Side-chain replacements in a nanobody against a GYF domain

The target is a GYF domain-containing protein from Rhodobacterales.

Target sequence: MEKVWHLAVAGEVSGPFSKAALGRKVTDGSLTRETHVWTPGQDGWIRAGEVDELARLFTVLPPPPPPPA

Starting nanobody, numbered sequentially along the chain: QVQLQESGGGLVQPGGSLRLSCAASGRTISGNPASWFRQAPGKEREFVAVAIGSGGSTFYADSVQGRFTVSRDDAKNTVYLQMNSLKPEDTAVYYCAILGVSSSGDPYQYWGQGTQVTVSA

The two are predicted to dock like this:
Amino acid sequence: MEKVWHLAVAGEVSGPFSKAALGRKVTDGSLTRETHVWTPGQDGWIRAGEVDELARLFTVLPPPPPPPA
Amino acid sequence: QVQLQESGGGLVQPGGSLRLSCAASGRTISGNPASWFRQAPGKEREFVAVAIGSGGSTFYADSVQGRFTVSRDDAKNTVYLQMNSLKPEDTAVYYCAILGVSSSGDPYQYWGQGTQVTVSA
């Protein structure tokens, strides 16, 4: 995927992140449905749970388990 | 508060060039994505270009790729849009916008009042 994403993190615009990187942030709890996200071309911030392209990150599909140590 | 003042618009013939400026005041825009949007009468506002930050990353709408160049001078707190090879389809009010997050964690986007660009024979 060609899009990169940015997050509103207290006091700063964090990014760029790939969609795969966003998936890992959902897993570790640093990205929730309420996190404001932005990608170049988007008009303003949108909550991640309201972005159609990201909807599957928050659905019934669990994140993959981490690789074996 | 950030206040944004666009300038540099006007009437130009097809094939001509204009350079828009967006001067920010009230706070520094360093580190904040700075975008240009445009809106023609009766149409939805559309993305034109963005300068992500001091790292030089830029993105353009397909319709302006290769003709427009966005840049920024964070020391002057100003964003620029160089528009070359202008077409009648580029006629619109051009707005700059600054995207950011307040110190209290509230996301924001500030808009300028716009500058008219008219491309007509």

All structures and effects on binding are computed estimates, and none has been tested by experiment.

Does Asn32→Leu, in the nanobody's CDR1, compromise binding relative to the starting design? Yes, it is predicted to. Asn32 has no consistent contact with the target, yet the leucine mutant cannot be placed reliably. The contacts do not explain this, and the starting design remains the parent.

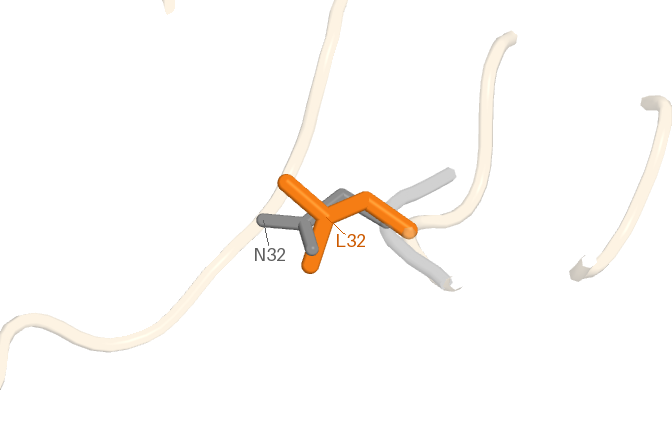
Asn32→Leu, with no target residue near enough to draw; close-ups show the old side chain in gray, the new one in orange and target residues in blue. Only one of the repeated predictions is pictured each time, with dashes for its possible hydrogen bonds; some don't hold up in repeat predictions, and the text doesn't count them.

In which direction does Ser57→Arg, in CDR2, shift affinity for the target? Downward; affinity likely drops. Ser57 makes no lasting contact, and with the long, charged arginine in its place the binding mode becomes uncertain. No lost interaction of the serine accounts for the result.

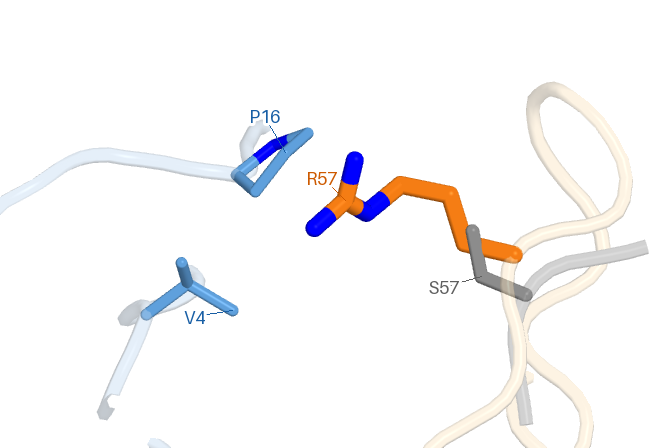
Ser57→Arg beside target Val4 and Pro16.

What does Tyr108→Phe, in CDR3, do to target engagement? It probably weakens it. Tyr108 forms a backbone hydrogen bond with target Trp45, and the mutant has no dependable modeled complex. Phenylalanine lacks only the ring hydroxyl, which that bond does not need, so the cause is unclear.

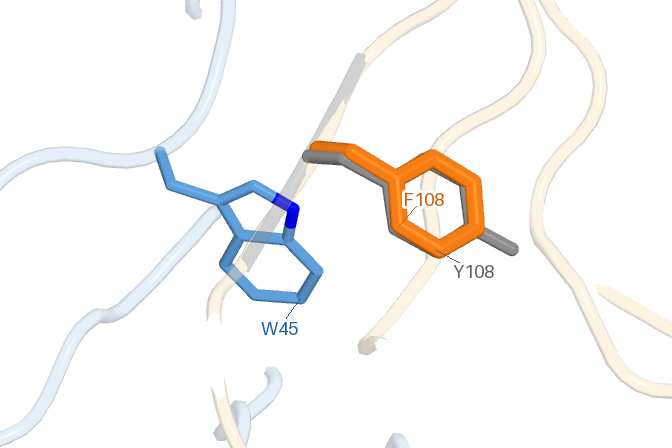
Tyr108→Phe with target Trp45.

Is Val101→Ile, in CDR3, deleterious to binding? Yes, according to the prediction. Val101 rests against target Ala8, Glu12 and Trp45, while the isoleucine mutant finds no clear placement. The extra carbon may be awkward to fit there.

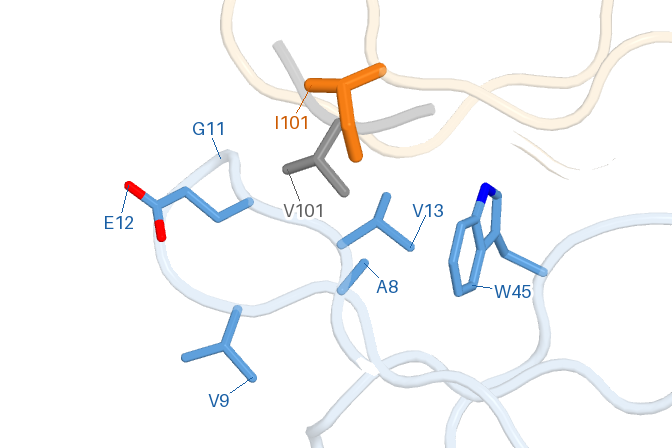
Val101→Ile among target Ala8, Glu12, Trp45 and their neighbors.

Does Gln109→Met, in CDR3, compromise binding relative to the parent? No, it is a predicted improvement, and this mutant becomes the parent. Gln109 hydrogen-bonds to the backbone of target Gly44. Methionine gives up that bond and lies against target Trp38, Asp43 and Gly44. A flexible, sulfur-containing side chain suits an aromatic neighbor, which may outweigh the lost polar interaction.

The interface also shifts elsewhere. Nanobody Pro33 and Leu99 gain target His6, and nanobody Phe59 reaches target Val4. Meanwhile Pro33, Leu99 and Val101 lose target Val13, Gly44 and Ala8, respectively.

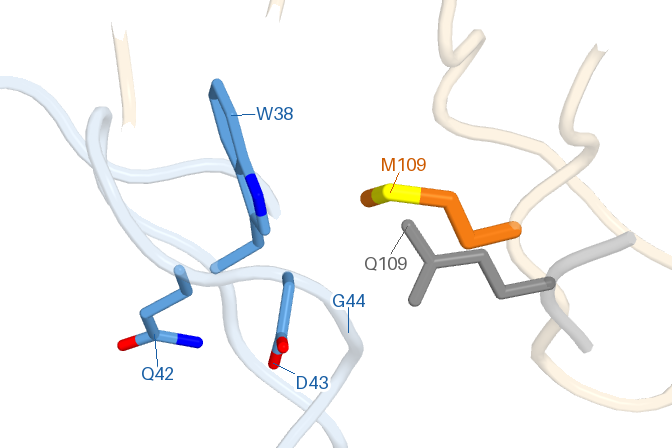
Gln109→Met with target Trp38, Gln42, Asp43 and Gly44.

Which way does Val50→Gln + Ile52→Phe + Phe59→Arg, all in CDR2, move affinity? Sharply downward, by prediction. In the parent, Val50 contacts target Trp38 and Pro40, Ile52 covers target His6, Pro16 and Trp38, and Phe59 meets target Met1, Val4 and Pro40. The mutant cannot be positioned with any certainty. Adding polarity, bulk and charge to this largely nonpolar patch plausibly spoils the fit, but no single replacement can be blamed.

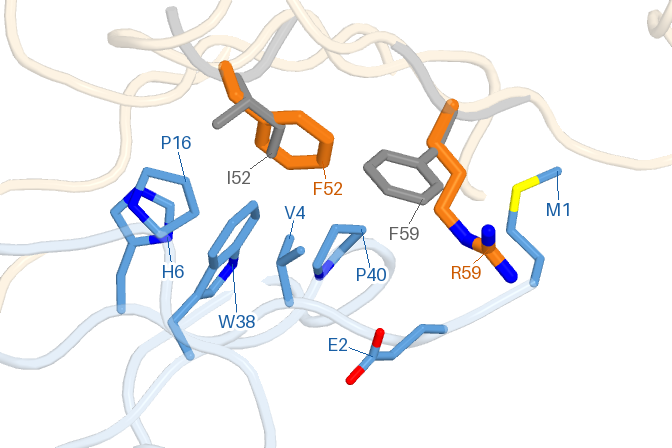
Ile52→Phe and Phe59→Arg, overlaid on the parent's pose, near target Val4, His6, Pro16, Trp38 and Pro40.

What is the consequence of Val101→Ala + Tyr108→Met + Met109→Ser, all in CDR3, for target engagement? Probably much weaker engagement. In this parent, Val101 touches target Gly11, Tyr108 keeps its backbone bond to target Trp45, and Met109 lies along target Trp38, Asp43 and Gly44. The mutant has no well-defined binding mode. Every replacement shrinks a side chain, so lost packing is a reasonable inference, though their effects cannot be separated.

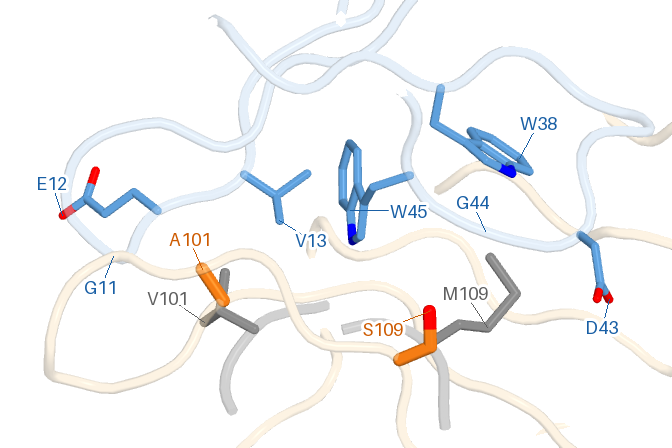
Val101→Ala and Met109→Ser near target Gly11, Trp38, Asp43, Gly44 and Trp45.

Is Ser35→Ala, in CDR1, deleterious to binding? Yes, the predicted harm is large. Ser35 only grazes target Trp38, yet removing its hydroxyl leaves the complex poorly determined. So faint a contact does not explain the effect; the hydroxyl may instead support the nanobody's own structure.

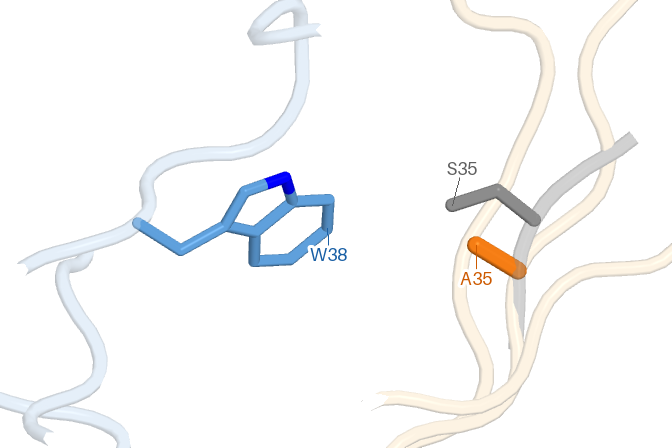
Ser35→Ala beside target Trp38.

Does Leu99→Tyr, in CDR3, compromise binding relative to the parent? Yes, it is expected to do so severely. Leu99 nestles among the rings of target His6, Trp38 and Trp45, whereas the tyrosine mutant has no trustworthy placement. The site seems to suit a compact aliphatic group better than a long, rigid ring with a polar tip.

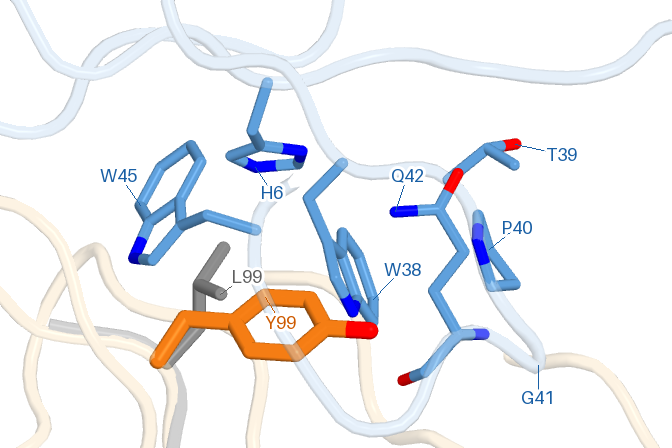
Leu99→Tyr, overlaid on the parent's pose, with target His6, Trp38, Trp45 and nearby residues.

In which direction does Ile52→Leu, in CDR2, shift affinity? Upward; affinity likely rises, and this mutant, carrying Leu52 and Met109, becomes the parent. Both side chains contact target His6, Pro16 and Trp38, so no new partner explains the gain. Leucine has the same volume as isoleucine but branches farther from the backbone, which may fit it more closely to these rings.

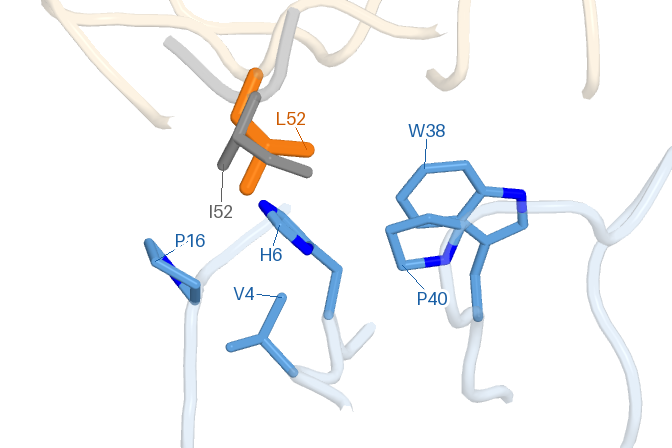
Ile52→Leu with target Val4, His6, Pro16, Trp38 and Pro40.

What does Tyr108→Phe do to target engagement in this new parent? It probably weakens it. Phe108 keeps the backbone hydrogen bond to target Trp45, and nanobody Phe59 picks up a contact with target Met1. These contacts do not explain the decline, but they show that retaining a bond and adding a contact need not improve a design. Tyr108 stays in the parent.

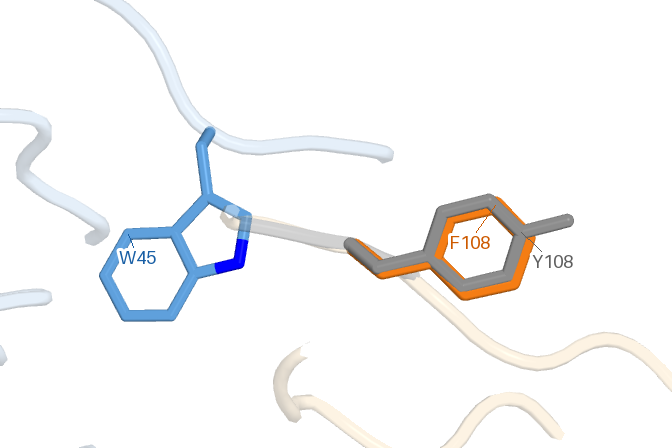
Tyr108→Phe next to target Trp45.

Is Pro33→Phe, in CDR1, deleterious to binding? Yes, and strongly so in the prediction. Pro33 sits against target His6 and Trp38, and the phenylalanine mutant adopts no convincing orientation on the target. The larger ring may crowd those residues, and losing proline's backbone restraint could also reshape the loop.

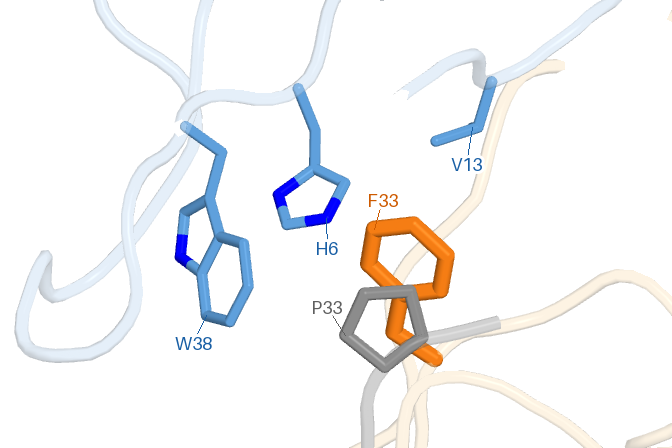
Pro33→Phe with target His6, Val13 and Trp38.

Does Leu52→Ala, in CDR2, compromise binding relative to the parent? Yes, a large loss is predicted. Leu52 spans target His6, Pro16 and Trp38, while the alanine mutant cannot be placed reliably. A lone methyl group is presumably too short to cover that surface.

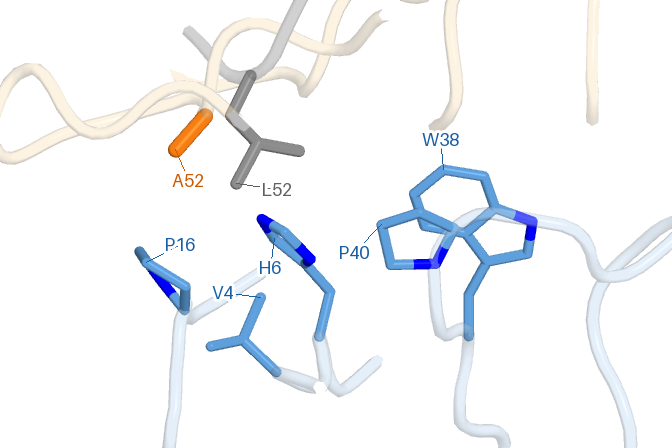
Leu52→Ala near target Val4, His6, Pro16, Trp38 and Pro40.

Which way does Ser57→Arg + Gly100→Ser + Tyr108→Phe, spanning CDR2 and CDR3, move affinity? Upward; affinity likely rises, and all three replacements pass into the parent. Arg57 lightly brushes target Val4 and Pro16, where serine had no consistent contact. Ser100 and Phe108 preserve the backbone hydrogen bonds to target Trp45.

The contacts change too little to explain the gain. Serine might steady CDR3, being less flexible than glycine, but it is never tried alone. The other two replacements fare worse on their own in earlier parents, so the credit belongs to the combination in this background.

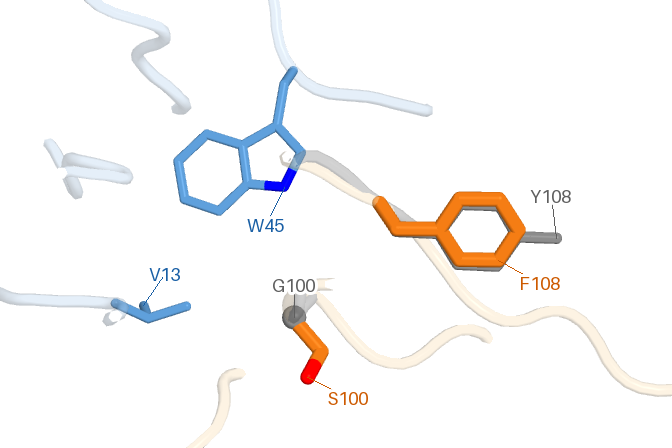
Gly100→Ser and Tyr108→Phe with target Val13 and Trp45.

What is the consequence of Leu99→Glu, in CDR3, for target engagement? Probably far weaker engagement. Leu99 still lies among target His6, Trp38 and Trp45, and the glutamate mutant gives no credible arrangement of the complex. Burying a carboxylate there would mean stripping away its water with little compensation. Together with the tyrosine result, this suggests a need for a nonpolar side chain of moderate size.

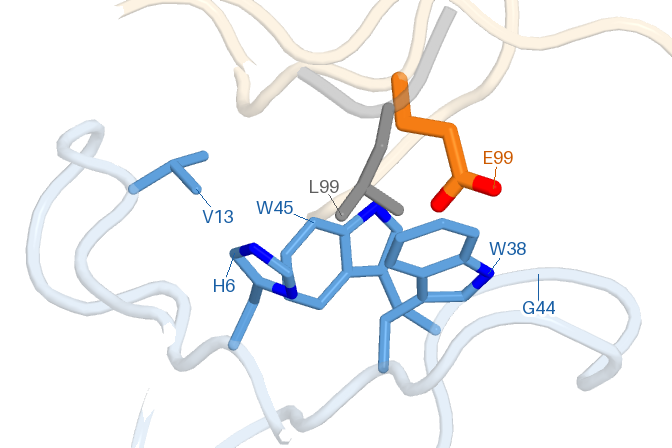
Leu99→Glu among target His6, Val13, Trp38, Gly44 and Trp45.

Is Ser35→Arg, in CDR1, deleterious to binding? Yes, the expected penalty is large. Serine makes only marginal contact with target Trp38, and with arginine the binding mode is unresolved. Arginine may simply not fit, but alanine also fares badly here, so bulk cannot be the whole story. The position seems to need something both small and polar.

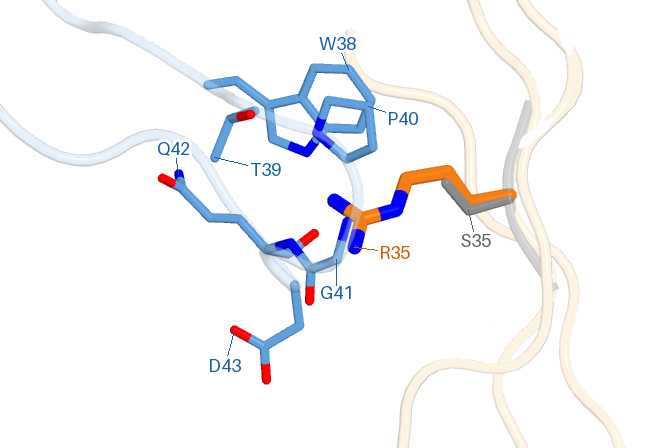
Ser35→Arg, overlaid on the parent's pose, beside the target stretch from Trp38 to Asp43.

Does Leu52→Thr, in CDR2, compromise binding relative to the parent? Yes, the modeled loss is substantial. Threonine keeps the contact with target His6 but loses target Pro16 and Trp38. Elsewhere, nanobody Phe37, Leu99 and Met109 lose target Gln42, His6 and Trp38, respectively. A new hydrogen bond from nanobody Ser54 to the backbone of target Gly15 does not compensate, nor does a contact between nanobody Phe59 and target Met1. As with alanine, a shorter, less hydrophobic side chain appears to leave the site underfilled.

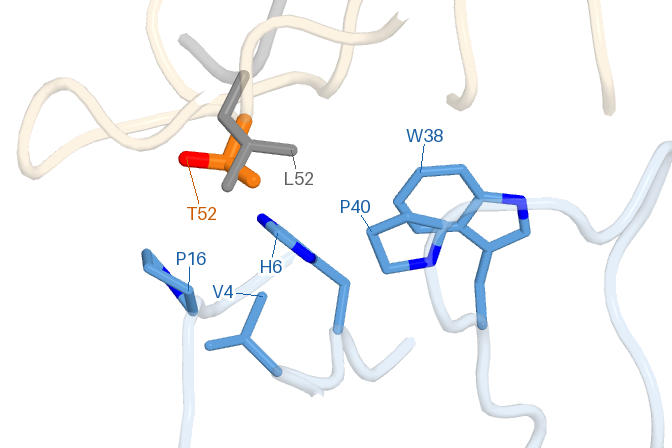
Leu52→Thr with target Val4, His6, Pro16, Trp38 and Pro40.

The best design overall carries Ile52→Leu + Ser57→Arg + Gly100→Ser + Tyr108→Phe + Gln109→Met. It is predicted to bind far better than the starting nanobody, and its interface is modeled with confidence.

Final sequence: QVQLQESGGGLVQPGGSLRLSCAASGRTISGNPASWFRQAPGKEREFVAVALGSGGRTFYADSVQGRFTVSRDDAKNTVYLQMNSLKPEDTAVYYCAILSVSSSGDPFMYWGQGTQVTVSA

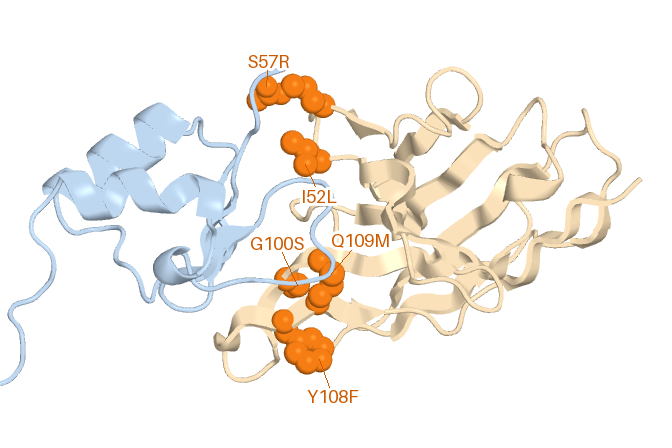
The whole final complex, with the target in pale blue, the nanobody in pale orange and side chains that differ from the start as orange spheres.

The predictions favor a binder that surrounds target Trp38 and its neighbors with closely fitted nonpolar side chains. Nanobody Pro33, Val50, Leu52, Leu99 and Met109 all meet that tryptophan, and Pro33, Leu52 and Leu99 also contact target His6. Position 52 does best with leucine, ahead of isoleucine and well ahead of alanine or threonine. Position 99 prefers leucine to tyrosine or glutamate, position 33 proline to phenylalanine, and position 109 methionine to glutamine.

The modeled interface also holds target Trp45 through backbone hydrogen bonds from nanobody positions 100 and 108, with Leu99 and Pro107 lying against it. Nanobody Phe59 covers target Val4 and Pro40. From the framework, Arg45 forms a salt bridge with target Asp43, Phe37 and Trp111 flank that aspartate, and Phe47 meets target Gly41. These framework contacts persist from the start, though no mutant tests them.

The predictions argue against adding charge or large rings around target Trp38, and against shrinking the side chains that cover it. They favor keeping nanobody Asn32, Ser35 and Val101, even though their contacts are sparse or absent. They support Arg57, Ser100 and Phe108 only as a set.